The target is a 6-pyruvoyl tetrahydropterin synthase family protein from Candidatus Lokiarchaeota archaeon.

Target sequence: MGFKVVVKDSEIKFSACHFLKEPLKCSRIHGHNYYVSVEIESNLDENHFVVDFIELKQIVKSIVKPLDHFVLVPKYSKDLKITEKNESVKVVTESNKKYMFPKCDVKFLPLEATTSEILAKYIHSKLKELLPNKLITVRIEESKSTTAVFSDDGP

Starting minibinder sequence: QLERLRARLRALRARLRELRRRARKGGPSVKEAIALLMIIERVEEMILETERAIEQAEEEIARREGGNQ

The two are predicted to dock like this:
């Protein structure tokens, strides 16, 4: 049983466009404003802290910043055909919808999907690389009523 | 061409493993940790770019061999 710290701040956010598999044939490309919060659990240090709040906030902001203002493209998707030529990225869906983007607007991710659940896991993996001995929970909100969560305790 | 790309991919993956090991070692300042994350992000991007180049080269070879048959 340990102590918990949560960093939640309106500045810890990114805006991005993404593709959904389900229902991919009926879905239009769309975007969200994603708000990210991080919970760290551990024993207290000699100063009775779990972690420095300011430092944790800076780290989380640096992890989400590379996602901001991009079209997120899941490189390992089995449902999208992704090709790159010249300075453009072409994406073809299962229903044969075709999208073309400037390469500079695209962020390729080493992911099979860009659902909020998978993005939460992705952000968690970045934090875990720096904080391997902490229990970490990442929450992503797309709207007031919807939160995706990835935690060391789960599934 | 393809062999050079595969060698590059192996080198990039080895560098990524070393960078991740440094990250897990701990001890750096927050500024240093953020810089390390940025380097890791850049190497991950280079890996994805190299994988795409390999896929394109493999597809081109397959078309040429299929077209010659």
């Amino acid at each position: 049983m340990g102590f918990k710290v949560v960093v939640k701040d309106s500045e810890i956010k990114f805006s991005a466009c993404h593709f959904l598999k389900e229902p991919l044939k009926c879905s239009r490309i769309h975007g969200h404003n994603y708000y990210v919060s991080v919970e760290i659990e551990s024993n207290l240090d000699e100063n009775h802290f779990v972690v420095d709040f300011i430092e944790l906030k800076q780290i989380v902001k640096s992890i989400v910043k590379p996602l901001d203002h991009f079209v997120l493209v899941p490189k390992y998707s089995k449902d999208l055909k992704i090709t790159e030529k010249n300075e453009s990225v072409k994406v073809v869906t299962e229903s044969n919808k075709k999208y073309m983007f400037p390469k500079c607007d695209v962020k390729f991710l080493p992911l099979e999907a860009t659902t909020s659940e998978i993005l939460a896991k992705y952000i968690h993996s970045k934090l875990k690389e720096l904080l391997p001995n902490k229990l970490i929970t990442v929450r992503i909100e797309e709207s007031k009523s919807t939160t995706a969560v990835f935690s060391d305790d789960g599934p | 061409q393809l062999e050079r790309l595969r060698a590059r991919l192996r080198a990039l993956r080895a560098r990524l493993r070393e960078l991740r090991r440094r990250a897990r070692k701990g001890g750096p300042s927050v500024k240093e940790a953020i810089a390390l994350l940025m380097i890791i992000e850049r190497v991950e991007e280079m890996i994805l770019e190299t994988e795409r180049a390999i896929e394109q080269a493999e597809e081109e070879i397959a078309r040429r061999e299929g077209g010659n048959q």

All structures described here, and all gains, losses and ties in binding, are computed estimates rather than measurements.

The first step swaps Glu55 to Val in the binder's second helix, where the glutamate forms a salt bridge with the target's Lys75. The variant is predicted to bind less strongly than the parent sequence, meaning the best design so far. It has no reliably modelled position on the target, so the reason can only be inferred: valine cannot pair with the lysine, and its branched side chain is less suited to a helix. Glu55 stays.

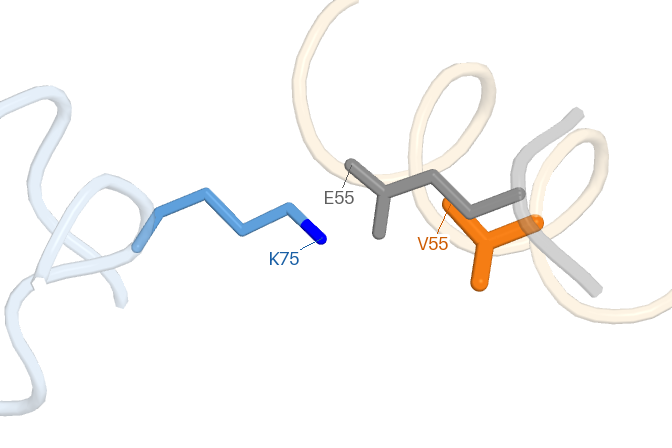
Binder Glu55 to Val beside target Lys75, with the old side chain in gray, the new one in orange and the target in blue. Dashes in these pictures mark polar contacts in a single prediction; the discussion ignores those that don't recur across predictions.

Leu48 to Gly changes a second-helix residue that nestles among the target's Lys75, Tyr76, Phe108, Leu109 and Pro110. In terms of predicted binding, the swap is a setback, and no dependable complex emerges. Glycine probably leaves this largely nonpolar patch uncovered while also loosening the helix. The leucine is retained.

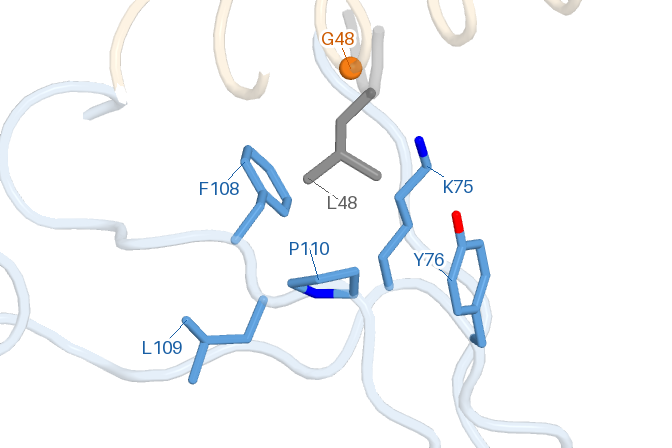
Binder Leu48 to Gly, with target Lys75, Tyr76, Phe108, Leu109 and Pro110.

One helical turn along, the swap is Arg52 to Lys. The arginine lies against the target's Lys75 and Phe108 and pairs with its Glu84, close to the like charge of its Lys103. Versus the parent sequence, the variant is predicted to be the weaker binder and is set aside. Its placement on the target is uncertain. Since lysine is also positive, charge alone seems insufficient here, and the shape of the side chain may matter.

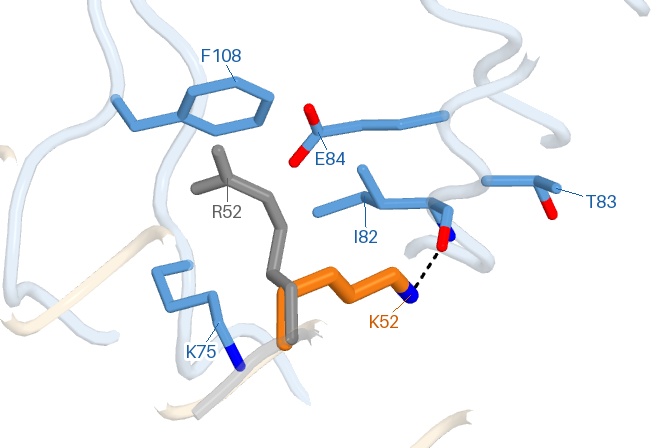
Binder Arg52 to Lys, with target Lys75, Ile82, Thr83, Glu84 and Phe108.

In the first helix, Arg24 to Tyr replaces a residue that only grazes the target's Glu129 and Pro132. With tyrosine in place, the target is expected to be engaged less well, so the arginine stays. The variant settles into no convincing arrangement, and the faint original contacts do not explain the loss.

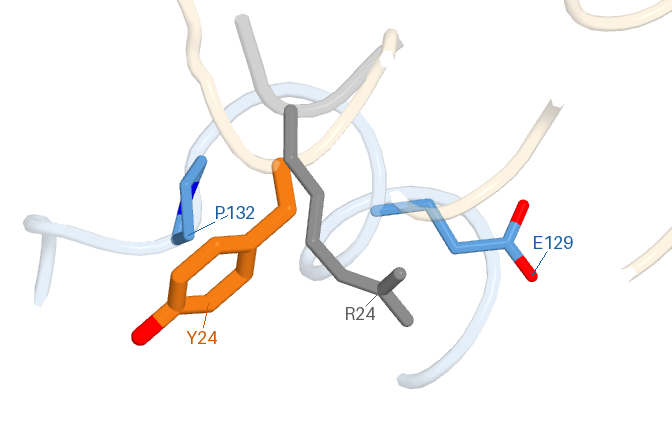
Binder Arg24 to Tyr near target Glu129 and Pro132.

Arg20 to Lys, on the same helix, alters a side chain that rests on the target's Glu129 and forms a salt bridge with it. Computed binding after the swap is about the same. Lysine preserves both interactions, the binder's Arg24 gains a salt bridge to Glu129, and its Glu44 no longer sits near that like charge. Either positive residue appears adequate, and the parent sequence keeps Arg20.

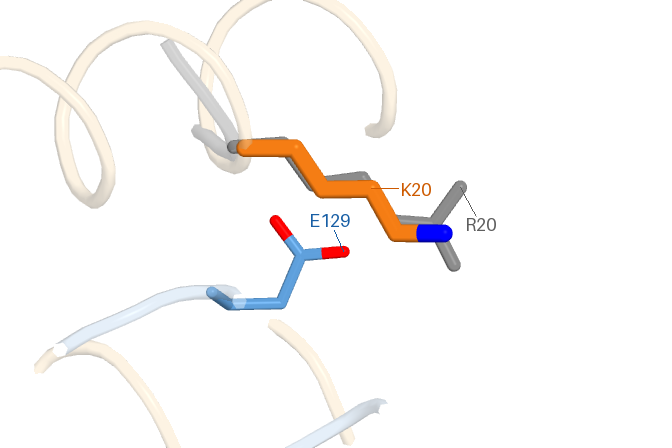
Binder Arg20 to Lys beside target Glu129.

The next step is Glu51 to Trp in the second helix, where the glutamate both touches and hydrogen-bonds to the target's Tyr76. With tryptophan in place, the binder is predicted to underperform the parent sequence, and the swap is dropped. No trustworthy geometry is available, but a lost hydrogen bond or the bulk of the indole ring could be responsible.

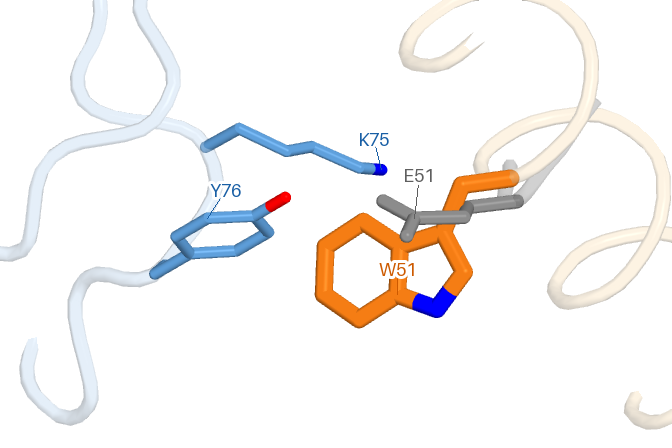
Binder Glu51 to Trp, with target Lys75 and Tyr76.

Glu45 to Gln removes the charge from a second-helix residue that forms a salt bridge with the target's Lys107. The variant is predicted to bind far more strongly and becomes the parent sequence. In place of the salt bridge, Gln45 hydrogen-bonds to the backbone of target Phe108. Nearby, binder Glu41 now meets target Pro66, and binder Glu44 gains a hydrogen bond to target Tyr122. An amide can donate a hydrogen bond and is easier to withdraw from water than a carboxylate, which may let this stretch of helix seat better.

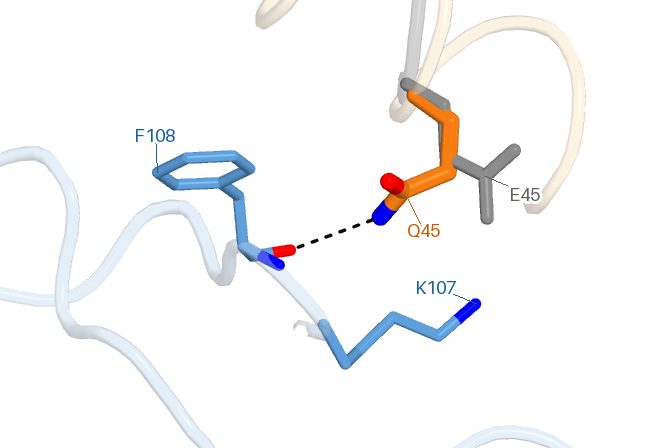
Binder Glu45 to Gln, with target Lys107 and Phe108.

Pro28 to Leu falls in the loop between the binder's helices, where the proline makes no lasting contact with the target. For predicted binding, this is an improvement over the parent sequence, and it is carried forward. Leucine merely brushes the target's Leu130, too little to account clearly for the gain. Releasing proline's constraint on the loop backbone may contribute.

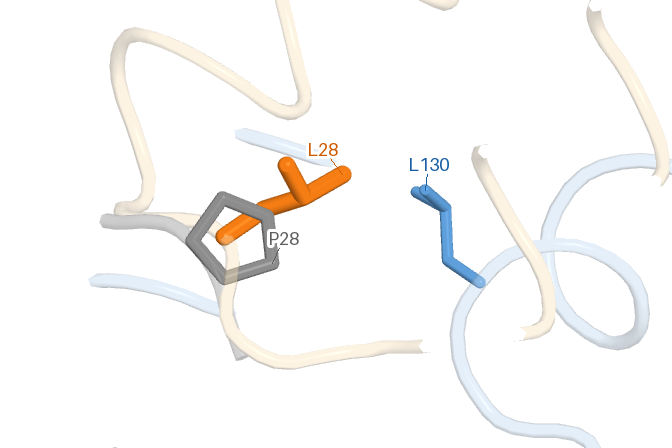
Binder Pro28 to Leu near target Leu130.

Leu48 to Ala returns to the binder residue that covers the target's Lys75, Tyr76, Phe108, Leu109 and Pro110. Against the parent sequence, the variant is modelled as much the weaker binder, and Leu48 stays. Alanine reaches only Tyr76, and the binder shifts on the target. Its Leu37 and Glu41 find new partners, while its Ala23 and Arg24 lose contacts with target Glu129 and its Ile34 leaves target Gln58. Together with the glycine result, this suggests that leucine's bulk anchors the whole arrangement.

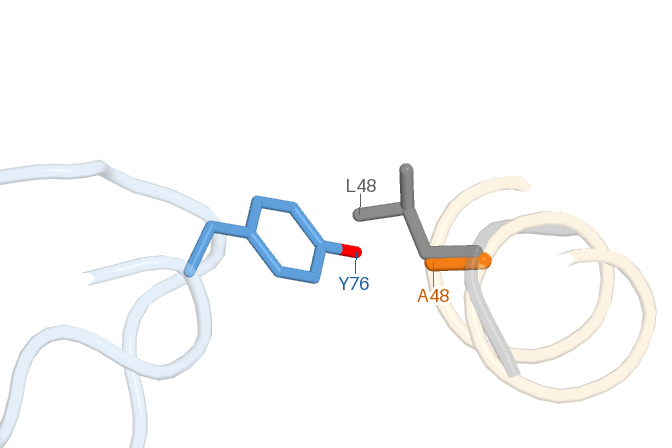
Binder Leu48 to Ala beside target Tyr76, with the old binder overlaid on the new pose.

Gln45 to Trp exchanges the amide that bonds to the backbone of target Phe108 for a large aromatic ring. With this swap, predicted engagement of the target is far worse, and glutamine is retained. Tryptophan loses the backbone bond and spreads over the target's Lys75, Tyr76, Phe108, Leu109 and Pro110, the patch already served by binder Leu48. That leucine loses touch with Leu109, and the binder's Glu44 and Glu51 lose their hydrogen bonds to target Tyr122 and Tyr76. The ring seems to gain its packing at the expense of better interactions.

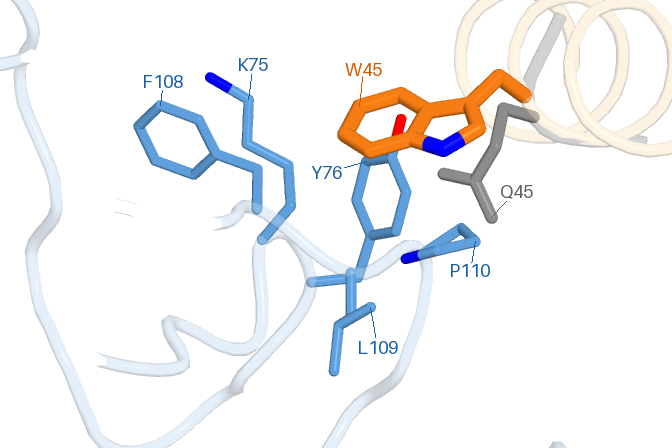
Binder Gln45 to Trp, with target Lys75, Tyr76, Phe108, Leu109 and Pro110, and the old binder overlaid on the new pose.

Glu41 to Asp shortens a second-helix side chain that leans on the target's Pro66 and pairs with its Lys107. Predicted binding after the swap is stronger, and Asp41 joins the parent sequence. Both interactions persist, and binder Gln45 now also lies against Lys107. The shorter acid may hold the same salt bridge with less flexibility to lose, while giving its neighbour room to settle.

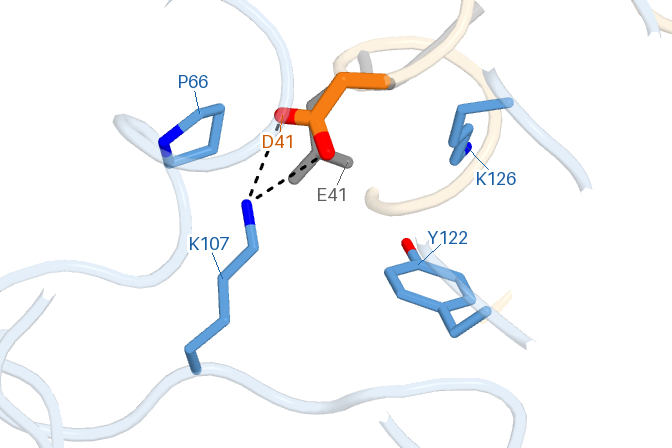
Binder Glu41 to Asp, with target Pro66, Lys107, Tyr122 and Lys126.

Arg20 to Lys is then tried in this newer background, where the arginine still contacts and pairs with target Glu129. With lysine in place, the modelled binder appears to roughly match the parent sequence. The packing and salt bridge again survive, which probably explains the tie. Farther away, binder Arg52 is no longer close to target Lys103, without evident benefit. Arg20 remains.

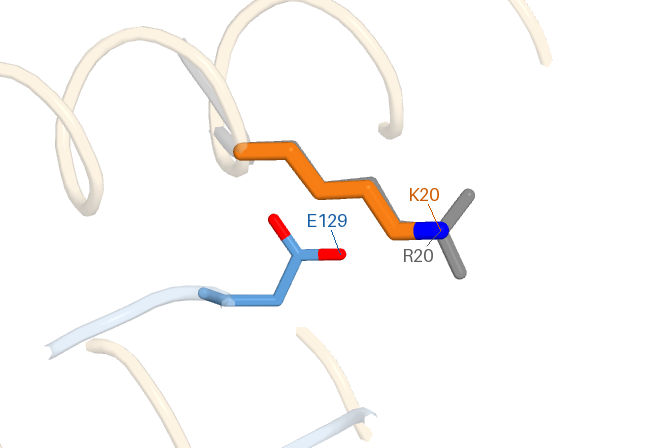
Binder Arg20 to Lys, shown with target Glu129.

Ala23 to Tyr enlarges a first-helix residue that sits against the target's Glu129. The variant is predicted to bind far less strongly than the parent sequence and is not kept. It cannot be placed on the target with any certainty. A plausible reading is that the helix approaches closely enough here to admit a methyl group but not an aromatic ring.

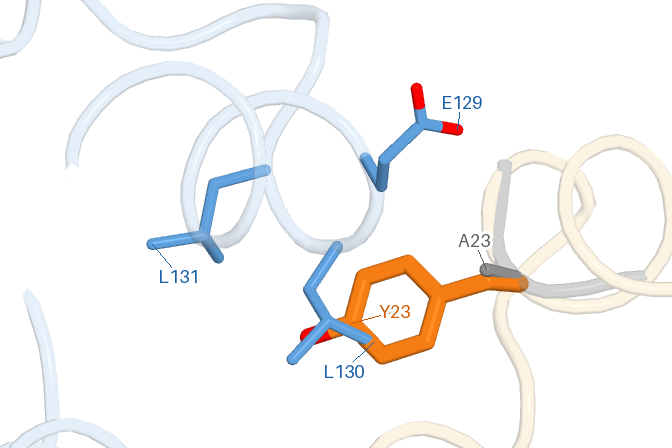
Binder Ala23 to Tyr, with target Glu129, Leu130 and Leu131, and the variant overlaid on the earlier design's pose.

Early in the second helix, Ile34 to Val trims a side chain that touches the target's Gln58 and Ser62. In terms of computed binding, this is neither a clear gain nor a clear loss. Valine keeps the contact with Ser62 and gives up Gln58, suggesting that the latter contributes little at this position. The parent sequence keeps Ile34.

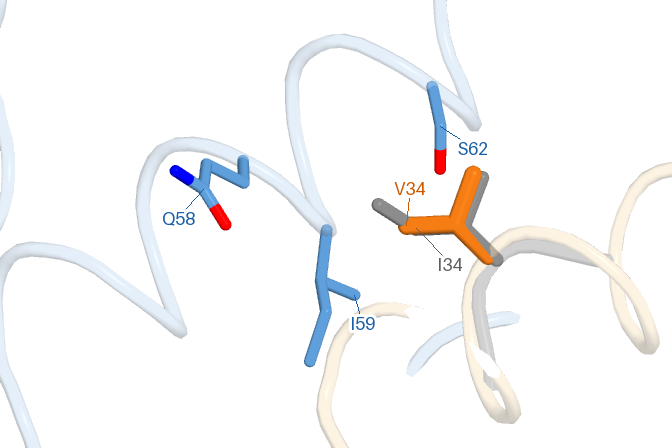
Binder Ile34 to Val, with target Gln58, Ile59 and Ser62.

Arg52 to Ile replaces the arginine that contacts the target's Lys75 and Phe108, pairs with its Glu84 and lies near its Lys103. Versus the parent sequence, the variant is predicted to be the stronger binder, and it is adopted. Isoleucine forfeits the salt bridge but keeps Lys75 and Phe108 and adds target Ile82 and Thr83. The binder's Gln45 and Glu49 also close onto Phe108, and its Gln56 onto Thr83. Better nonpolar packing and relief from the nearby positive charge probably outweigh the lost ion pair. Lysine, being flexible and still charged, would be expected to offer neither advantage.

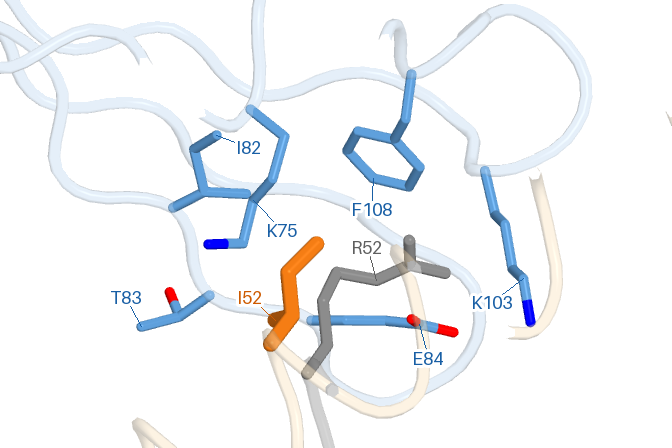
Binder Arg52 to Ile, with target Lys75, Ile82, Thr83, Glu84, Lys103 and Phe108.

Val30 to Leu lengthens a residue near the start of the second helix that rests on the target's Glu55 and Ile59. With leucine in place, the target is expected to be engaged about as well as before. Leucine keeps both contacts and also reaches target Gln58, but extra contact at this edge of the interface seems to add little. Val30 stays.

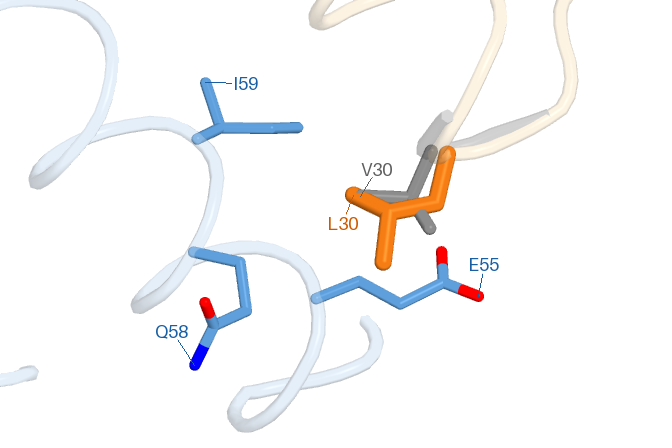
Binder Val30 to Leu, with target Glu55, Gln58 and Ile59.

The best design of the series carries Pro28 to Leu, Glu41 to Asp, Glu45 to Gln and Arg52 to Ile. It is predicted to bind far better than the starting sequence, and its interface is modelled with confidence.

Final sequence: QLERLRARLRALRARLRELRRRARKGGLSVKEAIALLMIIDRVEQMILETEIAIEQAEEEIARREGGNQ

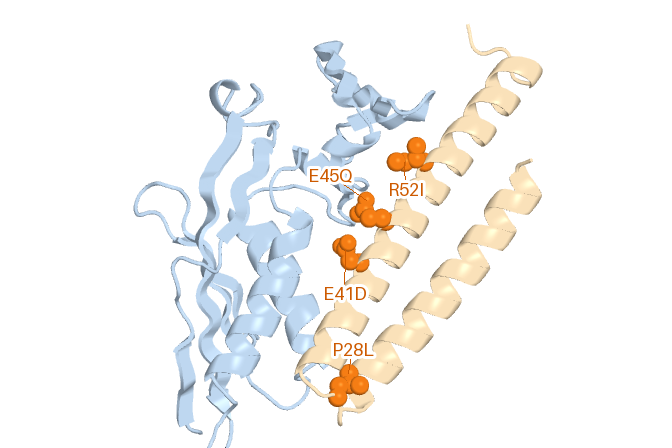
The whole final complex, with the target in pale blue, the binder in pale orange and the side chains that differ from the start as orange spheres.

Against this target, the predictions favor a second helix that lays medium-sized aliphatic side chains on the surface around target Phe108, with leucine at binder position 48 and isoleucine at 52. Beside them, position 45 does best with a neutral amide that bonds to the target's backbone. Acidic binder residues flank this centre: a short Asp41 pairs with target Lys107, Glu44 meets target Tyr122 and Lys126, Glu51 bonds to target Tyr76, and Glu55 pairs with target Lys75.

Toward the loop, the binder's Val30, Ala33, Ile34 and Leu37 cover the target's helices, with some latitude in aliphatic size at 30 and 34, and leucine is preferred to proline at 28. The first helix meets target Glu129 with a small Ala23, an arginine at 24 and either arginine or lysine at 20. The predictions argue against shrinking Leu48, placing lysine at 52 or valine at 55, and introducing the large aromatics tried at 23, 24, 45 and 51. They favor a close fit that preserves neighbouring interactions, even where it costs a salt bridge.